The target is a MmcQ/YjbR family DNA-binding protein from Actinomycetes, possibly a single domain of the full protein. Its site combines loops with neighbouring strands, and the binder is a nanobody. All structures here, and every gain, loss or lack of change in binding, are estimated by computation rather than measured.

Target sequence: MSAAGDRLQDTARKTALSLPDVSHSRPFTPRLDVYKVADKVFLIVTDDPDEQIITVKCEPEHARALERGYASITPGRYLDKRHWISLGPGRGITKQLINDAVEHSYDLVVDG

Starting nanobody: EVQLVESGGGLVQAGGSLRLSCVASGIDIGDTLHAWYRQPPGNERDWVATIYGGNTNYADSVKGRFTVSRDNAKNTLYLQMNSLEPEDTATYYCWDASNQIWGQGTLVTVSS

Predicted complex (target, then binder):
């Protein structure tokens, strides 16, 4: 567990909970903290001190660009690799980037 | 298009066993997060088991009796149900996290 990982995950949670009609639970396993809108998952926070990531839905072309641009952004952990990305703490992973990623995922789920 | 089709349900005596299958099409199951749920007659849909990567997790009511697994060559999830009890009577559904879709369900009836 790291301070940077804690800050990443706390930022994502705060952003998710600031959006309309968001619910929060652990419906599959105690290790995955899940945020939904319209009964659809848009954010997963991995509650594992050895893997402090968040996982969000992302448009495929944008997902590939983020993966190329940031070492800490990888294809979605345990989800399809085309439409989901995972963010870990690292260079360039700012609060603004985290907020944008969570909001993008929310919008995809609501609009989709 | 993504579809999940459950099968293997039926009538079984208490103490018996059944193996449910969930065949996926339009996606590769791979190591991605999938779950089994069940809906007893007149009740809400309840979580049963989850598989993601090499990890499995189970509801307390089925631990030690049910086993979730997958066969990637057949693109199929399984739920092996042993030591069945009348309280296990339900329609069983599989769920795909990436696309957030449900199968249509397979009915299991356990007689006393």
């Amino acid at each position: 567990m790291s301070a940077a990982g804690d800050r990443l995950q706390d930022t994502a949670r705060k952003t998710a909970l600031s959006l309309p009609d968001v619910s929060h639970s652990r419906p599959f396993t105690p290790r995955l903290d899940v945020y939904k809108v319209a009964d659809k998952v848009f954010l997963i926070v991995t509650d594992d001190p050895d893997e402090q990531i968040i996982t969000v839905k992302c448009e495929p072309e944008h997902a590939r660009a983020l993966e190329r641009g940031y070492a800490s952004i990888t294809p979605g952990r345990y989800l399809d690799k085309r439409h989901w990305i995972s963010l870990g703490p690292g260079r360039g992973i700012t609060k603004q980037l985290i907020n944008d990623a969570v909001e993008h995922s929310y919008d995809l789920v609501v609009d989709g | 298009e993504v579809q999940l089709v459950e099968s293997g349900g039926g009538l079984v005596q208490a103490g018996g066993s059944l193996r449910l299958s969930c065949v996926a099409s339009g996606i590769d199951i791979g190591d991605t997060l999938h779950a089994w749920y069940r809906q007893p007659p007149g009740n809400e849909r309840d979580w049963v088991a989850t598989i993601y990567g090499g990890n499995t997790n189970y509801a307390d009511s089925v631990k030690g009796r049910f086993t979730v697994s997958r066969d990637n060559a057949k693109n199929t999830l399984y739920l092996q149900m042993n030591s069945l009890e009348p309280e296990d009577t339900a329609t069983y559904y599989c769920w795909d996290a990436s696309n957030q879709i449900w199968g249509q369900g397979t009915l299991v009836t356990v007689s006393s």

Residues are numbered sequentially along each chain, without an antibody numbering scheme. At the outset, the binder's CDR1 lies against target Tyr78 and Leu79, CDR2 meets the loop bearing Phe28 and Thr29, and CDR3 reaches Lys40, Val41, Asp80 and Trp84. Binder Leu33, Trp47, Thr50 and Trp95 gather around target Phe28. Each trial mutates the reference, meaning the best design so far, and is judged against it.

Trial 1 is p.Asp31Glu/p.Gln100Glu. In CDR1, Asp31 only grazes target Tyr78, while Gln100 in CDR3 packs against target Lys40 and Val41 and hydrogen-bonds to the Val41 backbone. Relative to the reference, the pair is predicted to be highly detrimental to binding. No reliable complex emerges. Glutamate lacks glutamine's side-chain hydrogen-bond donor, which may matter, but the two mutations cannot be separated.

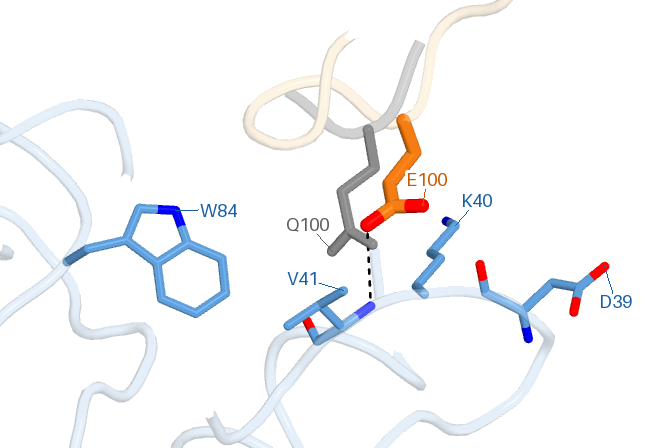
The p.Gln100Glu mutation beside target Lys40 and Val41, with the old side chain gray, the new one orange and target residues blue. The close-ups each come from a single predicted structure, whose polar contacts are dashed; the description keeps to bonds found in a majority of the models.

Trial 2 makes p.Thr32Asn/p.Tyr52Lys. Thr32 in CDR1 rests on target Tyr78 and Leu79, and Tyr52 in CDR2 on target Thr29, Leu32 and Tyr78. The short version: much worse predicted binding. The binder finds no dependable placement, perhaps because the amide and the charge suit this largely nonpolar patch poorly.

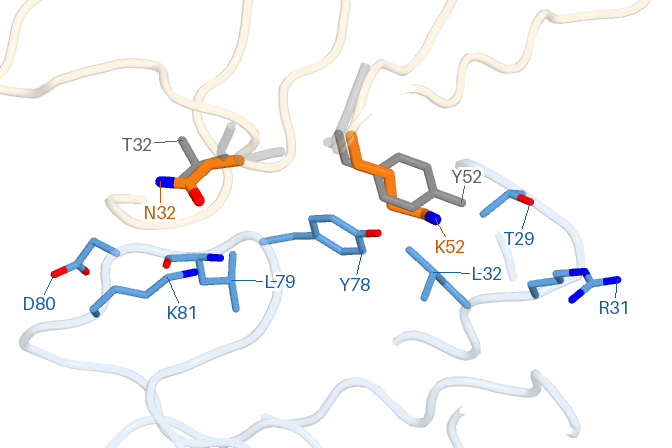
The p.Thr32Asn/p.Tyr52Lys mutations near target Thr29, Leu32, Tyr78 and Leu79.

In trial 3, p.Asn57Ser/p.Gln100Asp replaces CDR2's Asn57, which packs against and hydrogen-bonds to target Thr29, along with Gln100 at target Lys40 and Val41. Modelled binding afterwards is reduced. Ser57 bonds to the target's Phe28 backbone instead, and Asp100 touches only Lys40. Binder Ser98 gains contact with target Leu79, but the shorter side chains probably give up more at Thr29 and Val41.

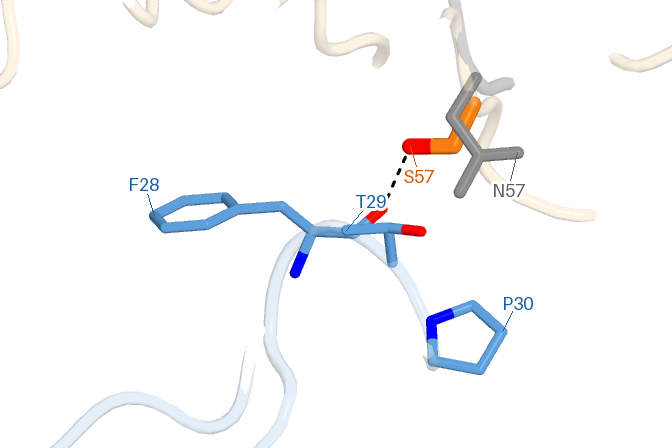
The p.Asn57Ser mutation beside target Phe28, Thr29 and Pro30.

Trial 4 tests p.Thr32Lys alone, at the residue lying on target Tyr78 and Leu79. Predicted affinity is about maintained. Lys32 keeps both contacts, plausibly through the hydrocarbon part of its side chain, and framework Trp47 gains a hydrogen bond to the target's Pro27 backbone. The starting design remains the reference.

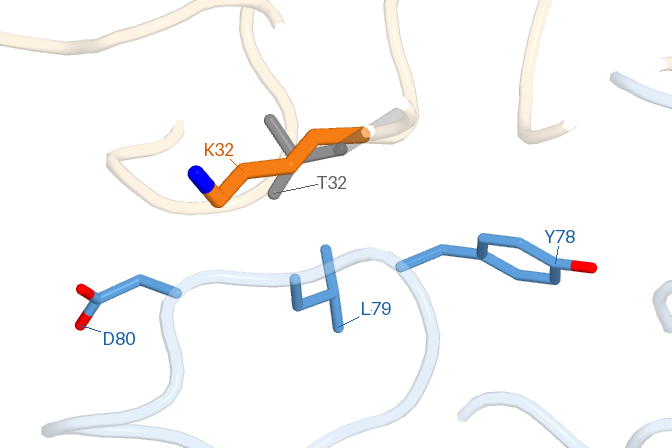
The p.Thr32Lys mutation beside target Tyr78, Leu79 and Asp80.

Trial 5, p.Thr32Leu/p.Asn57Tyr, changes the same threonine together with the asparagine bonded to target Thr29. The combination is predicted to benefit binding. Leu32 packs against target Tyr78 and Leu79, and Tyr57 trades the hydrogen bond for packing across Thr29, Pro30 and Arg31. Binder Asp31 also settles against Tyr78. Greater nonpolar coverage is a plausible cause, though neither mutation can claim it alone. Both enter the reference.

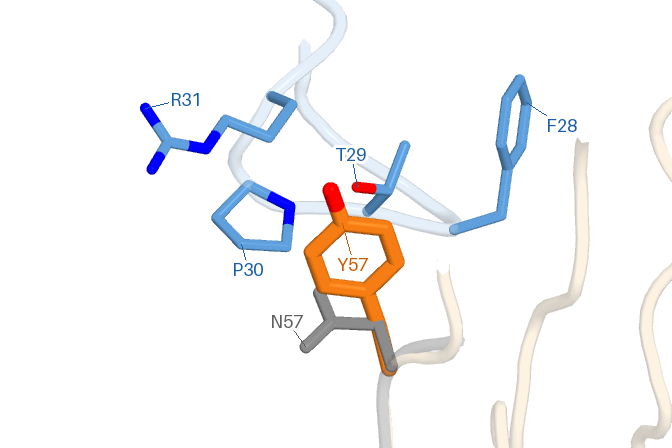
The p.Asn57Tyr mutation beside target Thr29, Pro30 and Arg31.

Trial 6 introduces p.Leu33Gly/p.Thr50Gln. Leu33 in CDR1 packs against target Phe28 and shares a backbone hydrogen bond with Tyr78, while Thr50 in CDR2 touches Phe28 and bonds to its backbone. In brief, the prediction is much worse binding. The complex is too uncertain to interpret. Glycine may uncover Phe28 and loosen the binder's backbone, and glutamine may be too long for threonine's place.

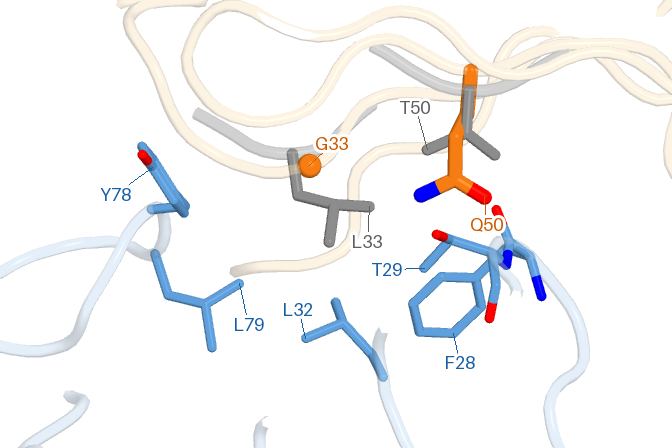
The p.Leu33Gly/p.Thr50Gln variant, laid onto the earlier design's pose, near target Phe28 and Tyr78.

Trial 7, p.Tyr52Ala/p.Tyr57Arg, replaces two CDR2 tyrosines, the first touching target Thr29, Leu32 and Tyr78, the second Thr29, Pro30 and Arg31. Computed binding is sharply reduced. Ala52 retains only Tyr78, and Arg57 packs only against Thr29 while bringing its positive charge near target Arg31. Binder Tyr37 gains contact with Phe28, and Asp31 loses its packing on Tyr78. Repulsion and lost packing could both contribute.

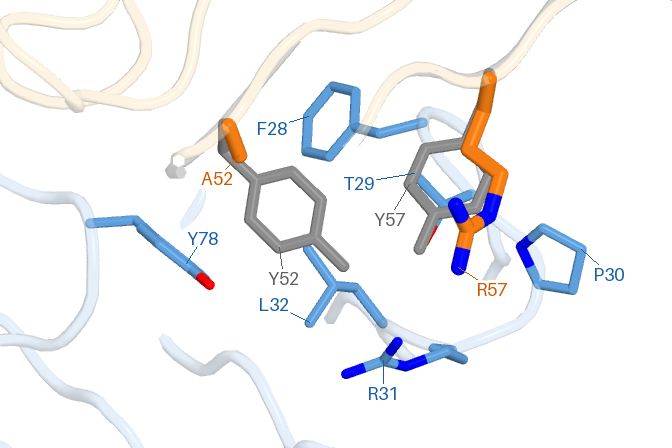
The p.Tyr52Ala/p.Tyr57Arg mutations near target Thr29, Pro30, Arg31 and Tyr78.

Trial 8 is p.Tyr52Met/p.Gln100Lys, altering the tyrosine on target Thr29, Leu32 and Tyr78 and the glutamine on Lys40 and Val41. Predicted affinity decreases steeply. No credible binding arrangement results. A lysine beside target Lys40 could be repelled, although the methionine's part is unknown.

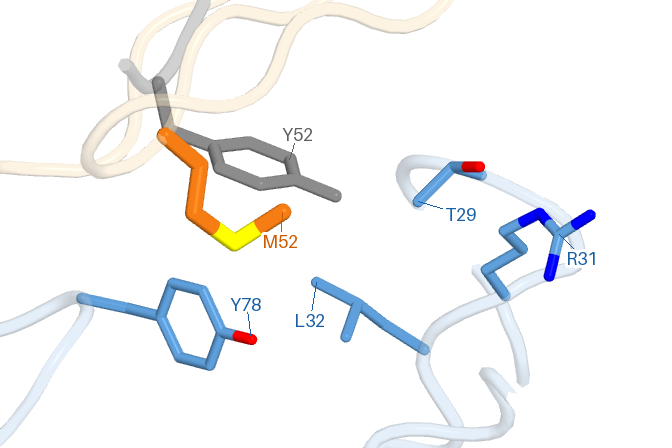
The p.Tyr52Met mutation near target Thr29, Leu32 and Tyr78.

Trial 9 makes p.Asn55Ala/p.Ser98Arg. Asn55 in CDR2 has no lasting target contact. Ser98 in CDR3 packs against target Asp80, hydrogen-bonds to its backbone, and uses its own backbone to bond to Trp84. The pair is expected to be very harmful to binding. The model cannot place the binder reliably. Arginine might seem a good partner for Asp80, but it may be too large for serine's space.

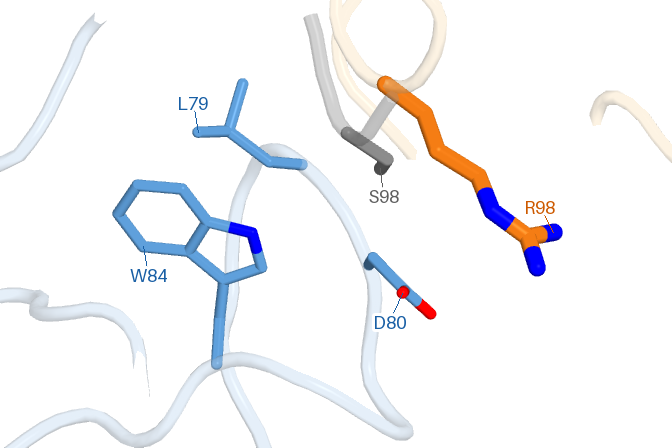
The p.Ser98Arg mutation near target Leu79, Asp80 and Trp84.

In trial 10, p.Gly53Leu/p.Gln100Val changes a CDR2 glycine that just brushes target Tyr78, and the glutamine bonded to the Val41 backbone. The verdict is much weaker predicted binding. The complex is left undefined. Valine cannot make a side-chain hydrogen bond, and leucine may crowd the loop where glycine sits.

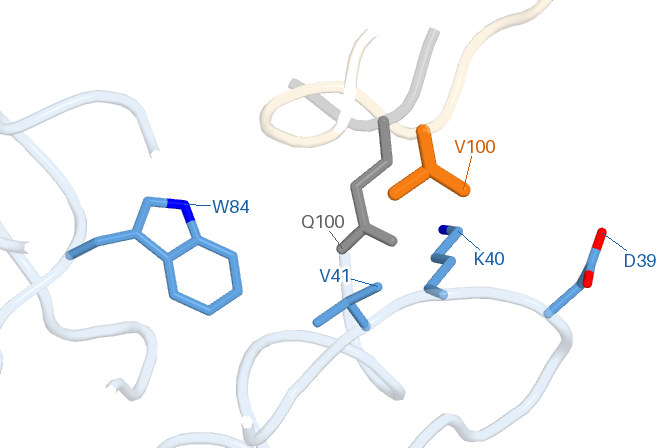
The p.Gln100Val mutation beside target Lys40 and Val41.

Trial 11, p.Leu32Phe/p.Leu33Trp, enlarges the CDR1 leucines that rest on target Tyr78 and Leu79 and on Phe28, respectively. Binding is tentatively predicted to be reduced. Their contacts persist, with Phe32 adding target Lys81 and Trp33 adding target Leu32 and Ile44, while binder Tyr57 loses Arg31. The added contacts do not explain the decline, though the bulky rings may shift the binder's seating.

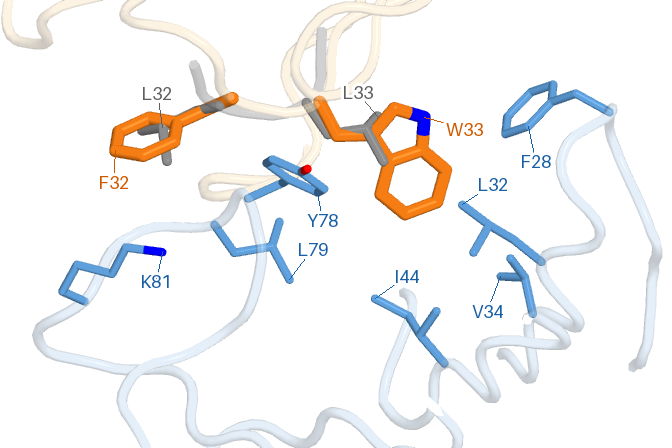
The p.Leu32Phe/p.Leu33Trp mutations among target Phe28, Leu32, Ile44, Tyr78, Leu79 and Lys81.

Trial 12, p.Thr50Val/p.Ser98Gly, removes the hydroxyls that bond to the backbones of target Phe28 and Asp80. Computed affinity decreases. Val50 still packs against Phe28 and Gly98 keeps the backbone bond to Trp84, but both hydroxyl bonds and the Asp80 packing disappear. Binder Tyr57 also leaves Pro30 and Arg31. The hydroxyls may help hold the binder in register.

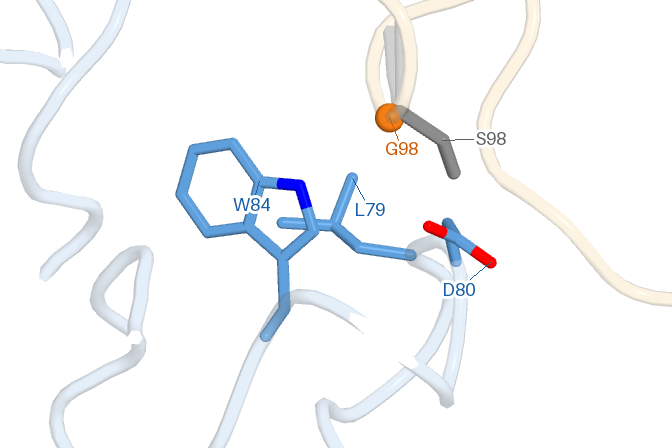
The p.Ser98Gly mutation near target Leu79, Asp80 and Trp84.

Trial 13 is p.Tyr52Ala/p.Ala97Leu. Tyr52 covers target Thr29, Leu32 and Tyr78, whereas Ala97 in CDR3 hardly reaches Leu79 and Trp84. The pair is predicted to favor binding. Ala52 keeps only Tyr78, but Leu97 packs against target Phe28, Val41 and Leu79, and binder Gln100 adds a backbone hydrogen bond to Lys40. Packing of binder Asp31 on Tyr78 and of Thr50 on Phe28 is lost. Filling a hydrophobic hollow plausibly outweighs these losses, though leucine is not tested alone. Since Ala52 also appears in trial 7, the loss there may owe more to Arg57. Both mutations join the reference.

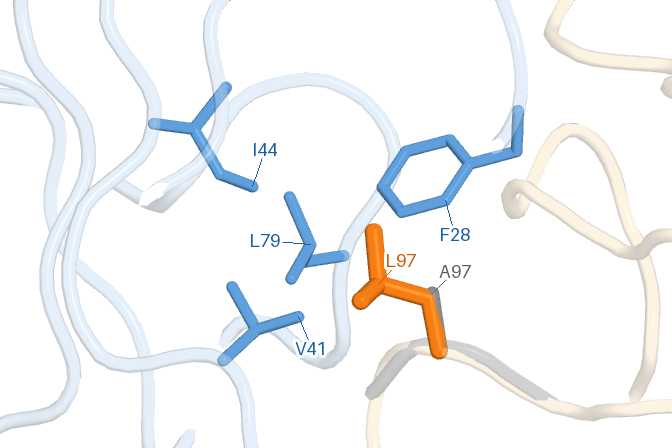
The p.Ala97Leu mutation among target Phe28, Val41, Ile44 and Leu79.

Trial 14 applies p.Leu97Met to the leucine now lying against target Phe28, Val41 and Leu79. Put briefly, predicted binding is worse. Met97 retains these partners and adds Ile44 and Trp84, so the contacts alone do not account for the result. The flexible methionine may cost more to immobilize, or fit less snugly than branched leucine.

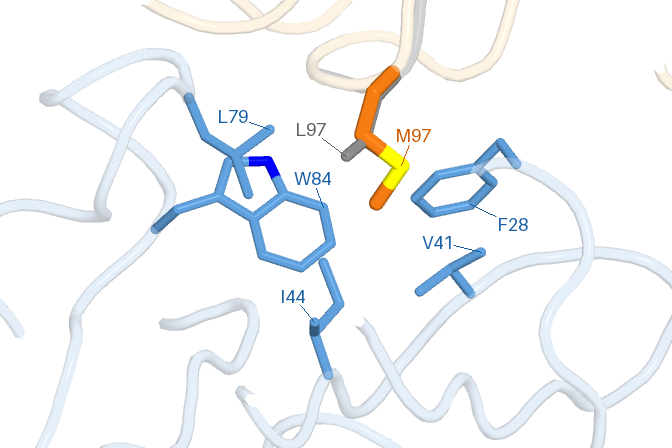
The p.Leu97Met mutation among target Phe28, Val41, Ile44, Leu79 and Trp84.

Trial 15, p.Leu33Ala/p.Ser98Thr, alters the leucine on target Phe28 and the serine bonded to Asp80 and Trp84. Modelled binding is greatly reduced. No trustworthy complex forms. Alanine may leave a gap at Phe28, and threonine's extra methyl may crowd the Asp80 loop.

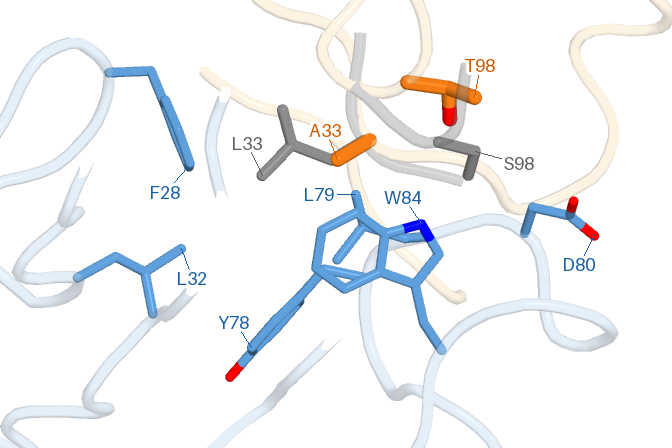
The p.Leu33Ala/p.Ser98Thr mutations near target Phe28, Tyr78, Asp80 and Trp84.

Trial 16 repeats p.Asp31Glu/p.Gln100Glu on the present reference, where Asp31 skims target Tyr78 and Gln100 bonds to both Lys40 and Val41. Predicted affinity falls substantially. Glu31 still only skims Tyr78. Glu100 keeps its packing and the Val41 bond but loses the backbone bond to Lys40, while binder Leu97 loses Val41 and Ser98 its bond to Trp84. The added charge may unsettle CDR3, despite the nearby lysine.

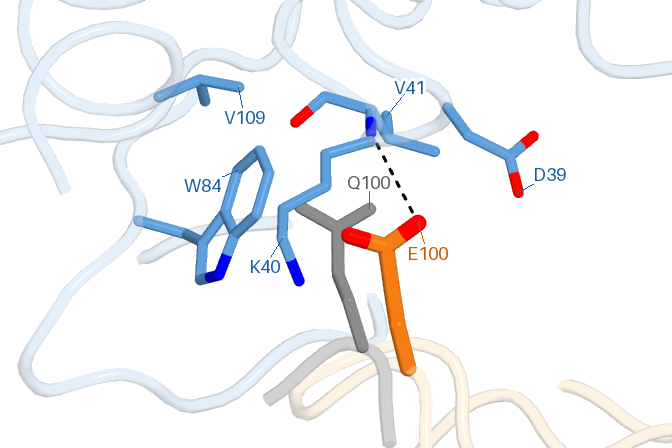
The p.Gln100Glu mutation near target Asp39, Lys40, Val41 and Trp84.

Trial 17 makes p.Leu33Val/p.Gly53Phe, at the leucine against target Phe28 and the glycine at the edge of Tyr78. These mutations are predicted to be strongly detrimental to binding. The binder's position is unresolved. Valine may fall short of Phe28, or the new ring may not fit in glycine's place.

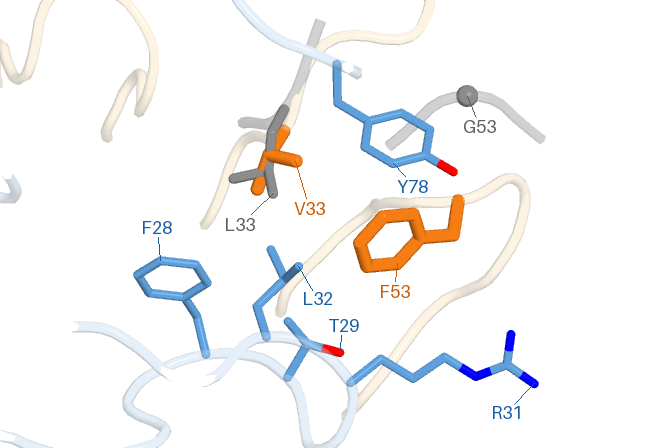
The p.Leu33Val/p.Gly53Phe mutations near target Phe28, Thr29 and Tyr78.

Trial 18 isolates p.Ser98Thr, at the serine engaging target Asp80 and Trp84. In short, much worse binding is expected. Again there is no reliable complex, so this mutation could by itself account for trial 15. Threonine keeps the hydroxyl, which suggests that the position has no room for a branch.

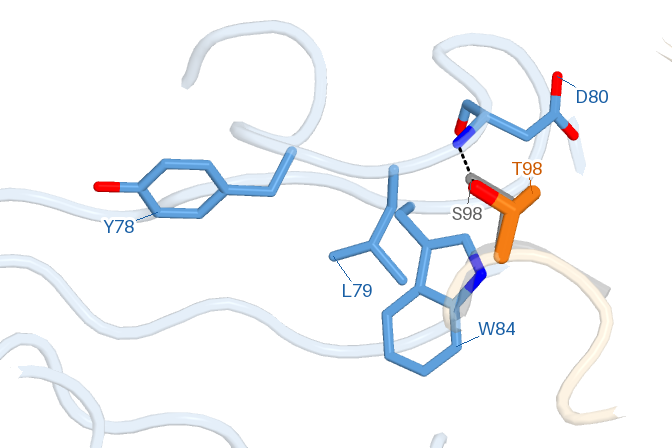
The p.Ser98Thr mutation near target Leu79, Asp80 and Trp84.

Trial 19 introduces p.Asn99Phe at a CDR3 residue with no persistent target contact. Predicted binding is improved. Phe99 packs against target Asp80 and His83, probably extending the interface with its ring while sparing the neighbouring hydrogen bonds. The mutation is kept.

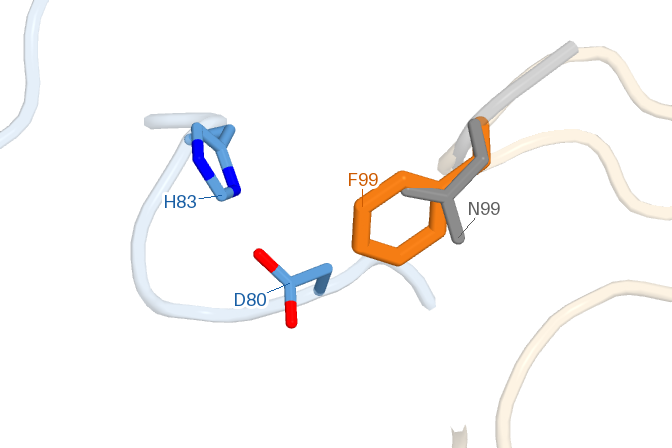
The p.Asn99Phe mutation beside target Asp80 and His83.

The best design overall is therefore p.Thr32Leu/p.Tyr52Ala/p.Asn57Tyr/p.Ala97Leu/p.Asn99Phe. It is predicted to bind far better than the starting nanobody, and its interface is modelled with confidence.

Final sequence: EVQLVESGGGLVQAGGSLRLSCVASGIDIGDLLHAWYRQPPGNERDWVATIAGGNTYYADSVKGRFTVSRDNAKNTLYLQMNSLEPEDTATYYCWDLSFQIWGQGTLVTVSS

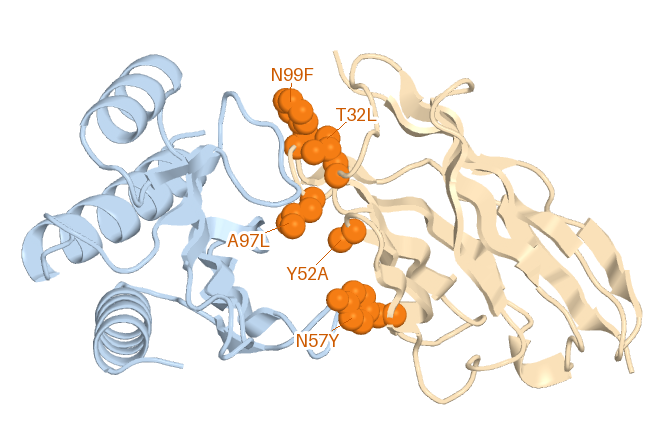
The whole final complex, with the target pale blue, the binder pale orange and the side chains that differ from the start as orange spheres.

For this target, the predictions favor a well-fitted hydrophobic centre. Binder Leu33, Trp47, Trp95 and Leu97 surround target Phe28, with Leu97 also reaching Val41 and Leu79. At the edges, they favor binder Leu32 on target Tyr78 and Leu79, and aromatic rings at binder 57, along target Thr29 to Arg31, and at 99, against Asp80 and His83. Position 52 can be as small as alanine, at least alongside Leu97.

The favored polar residues bond to the target's backbone: binder Tyr37 to Pro27, Thr50 to Phe28, Ser98 to Asp80, and Gln100 to Lys40 and Val41. The clearest things to avoid, each tested alone, are threonine at 98 and methionine at 97. Paired mutations argue more tentatively against shrinking Leu33, placing large rings at 32 and 33, enlarging Gly53, removing the hydroxyls at 50 and 98, replacing Gln100, or putting positive charge beside target Arg31 or Lys40. Additional contacts appear to help predicted binding only when the side chain fits and the existing interface stays seated.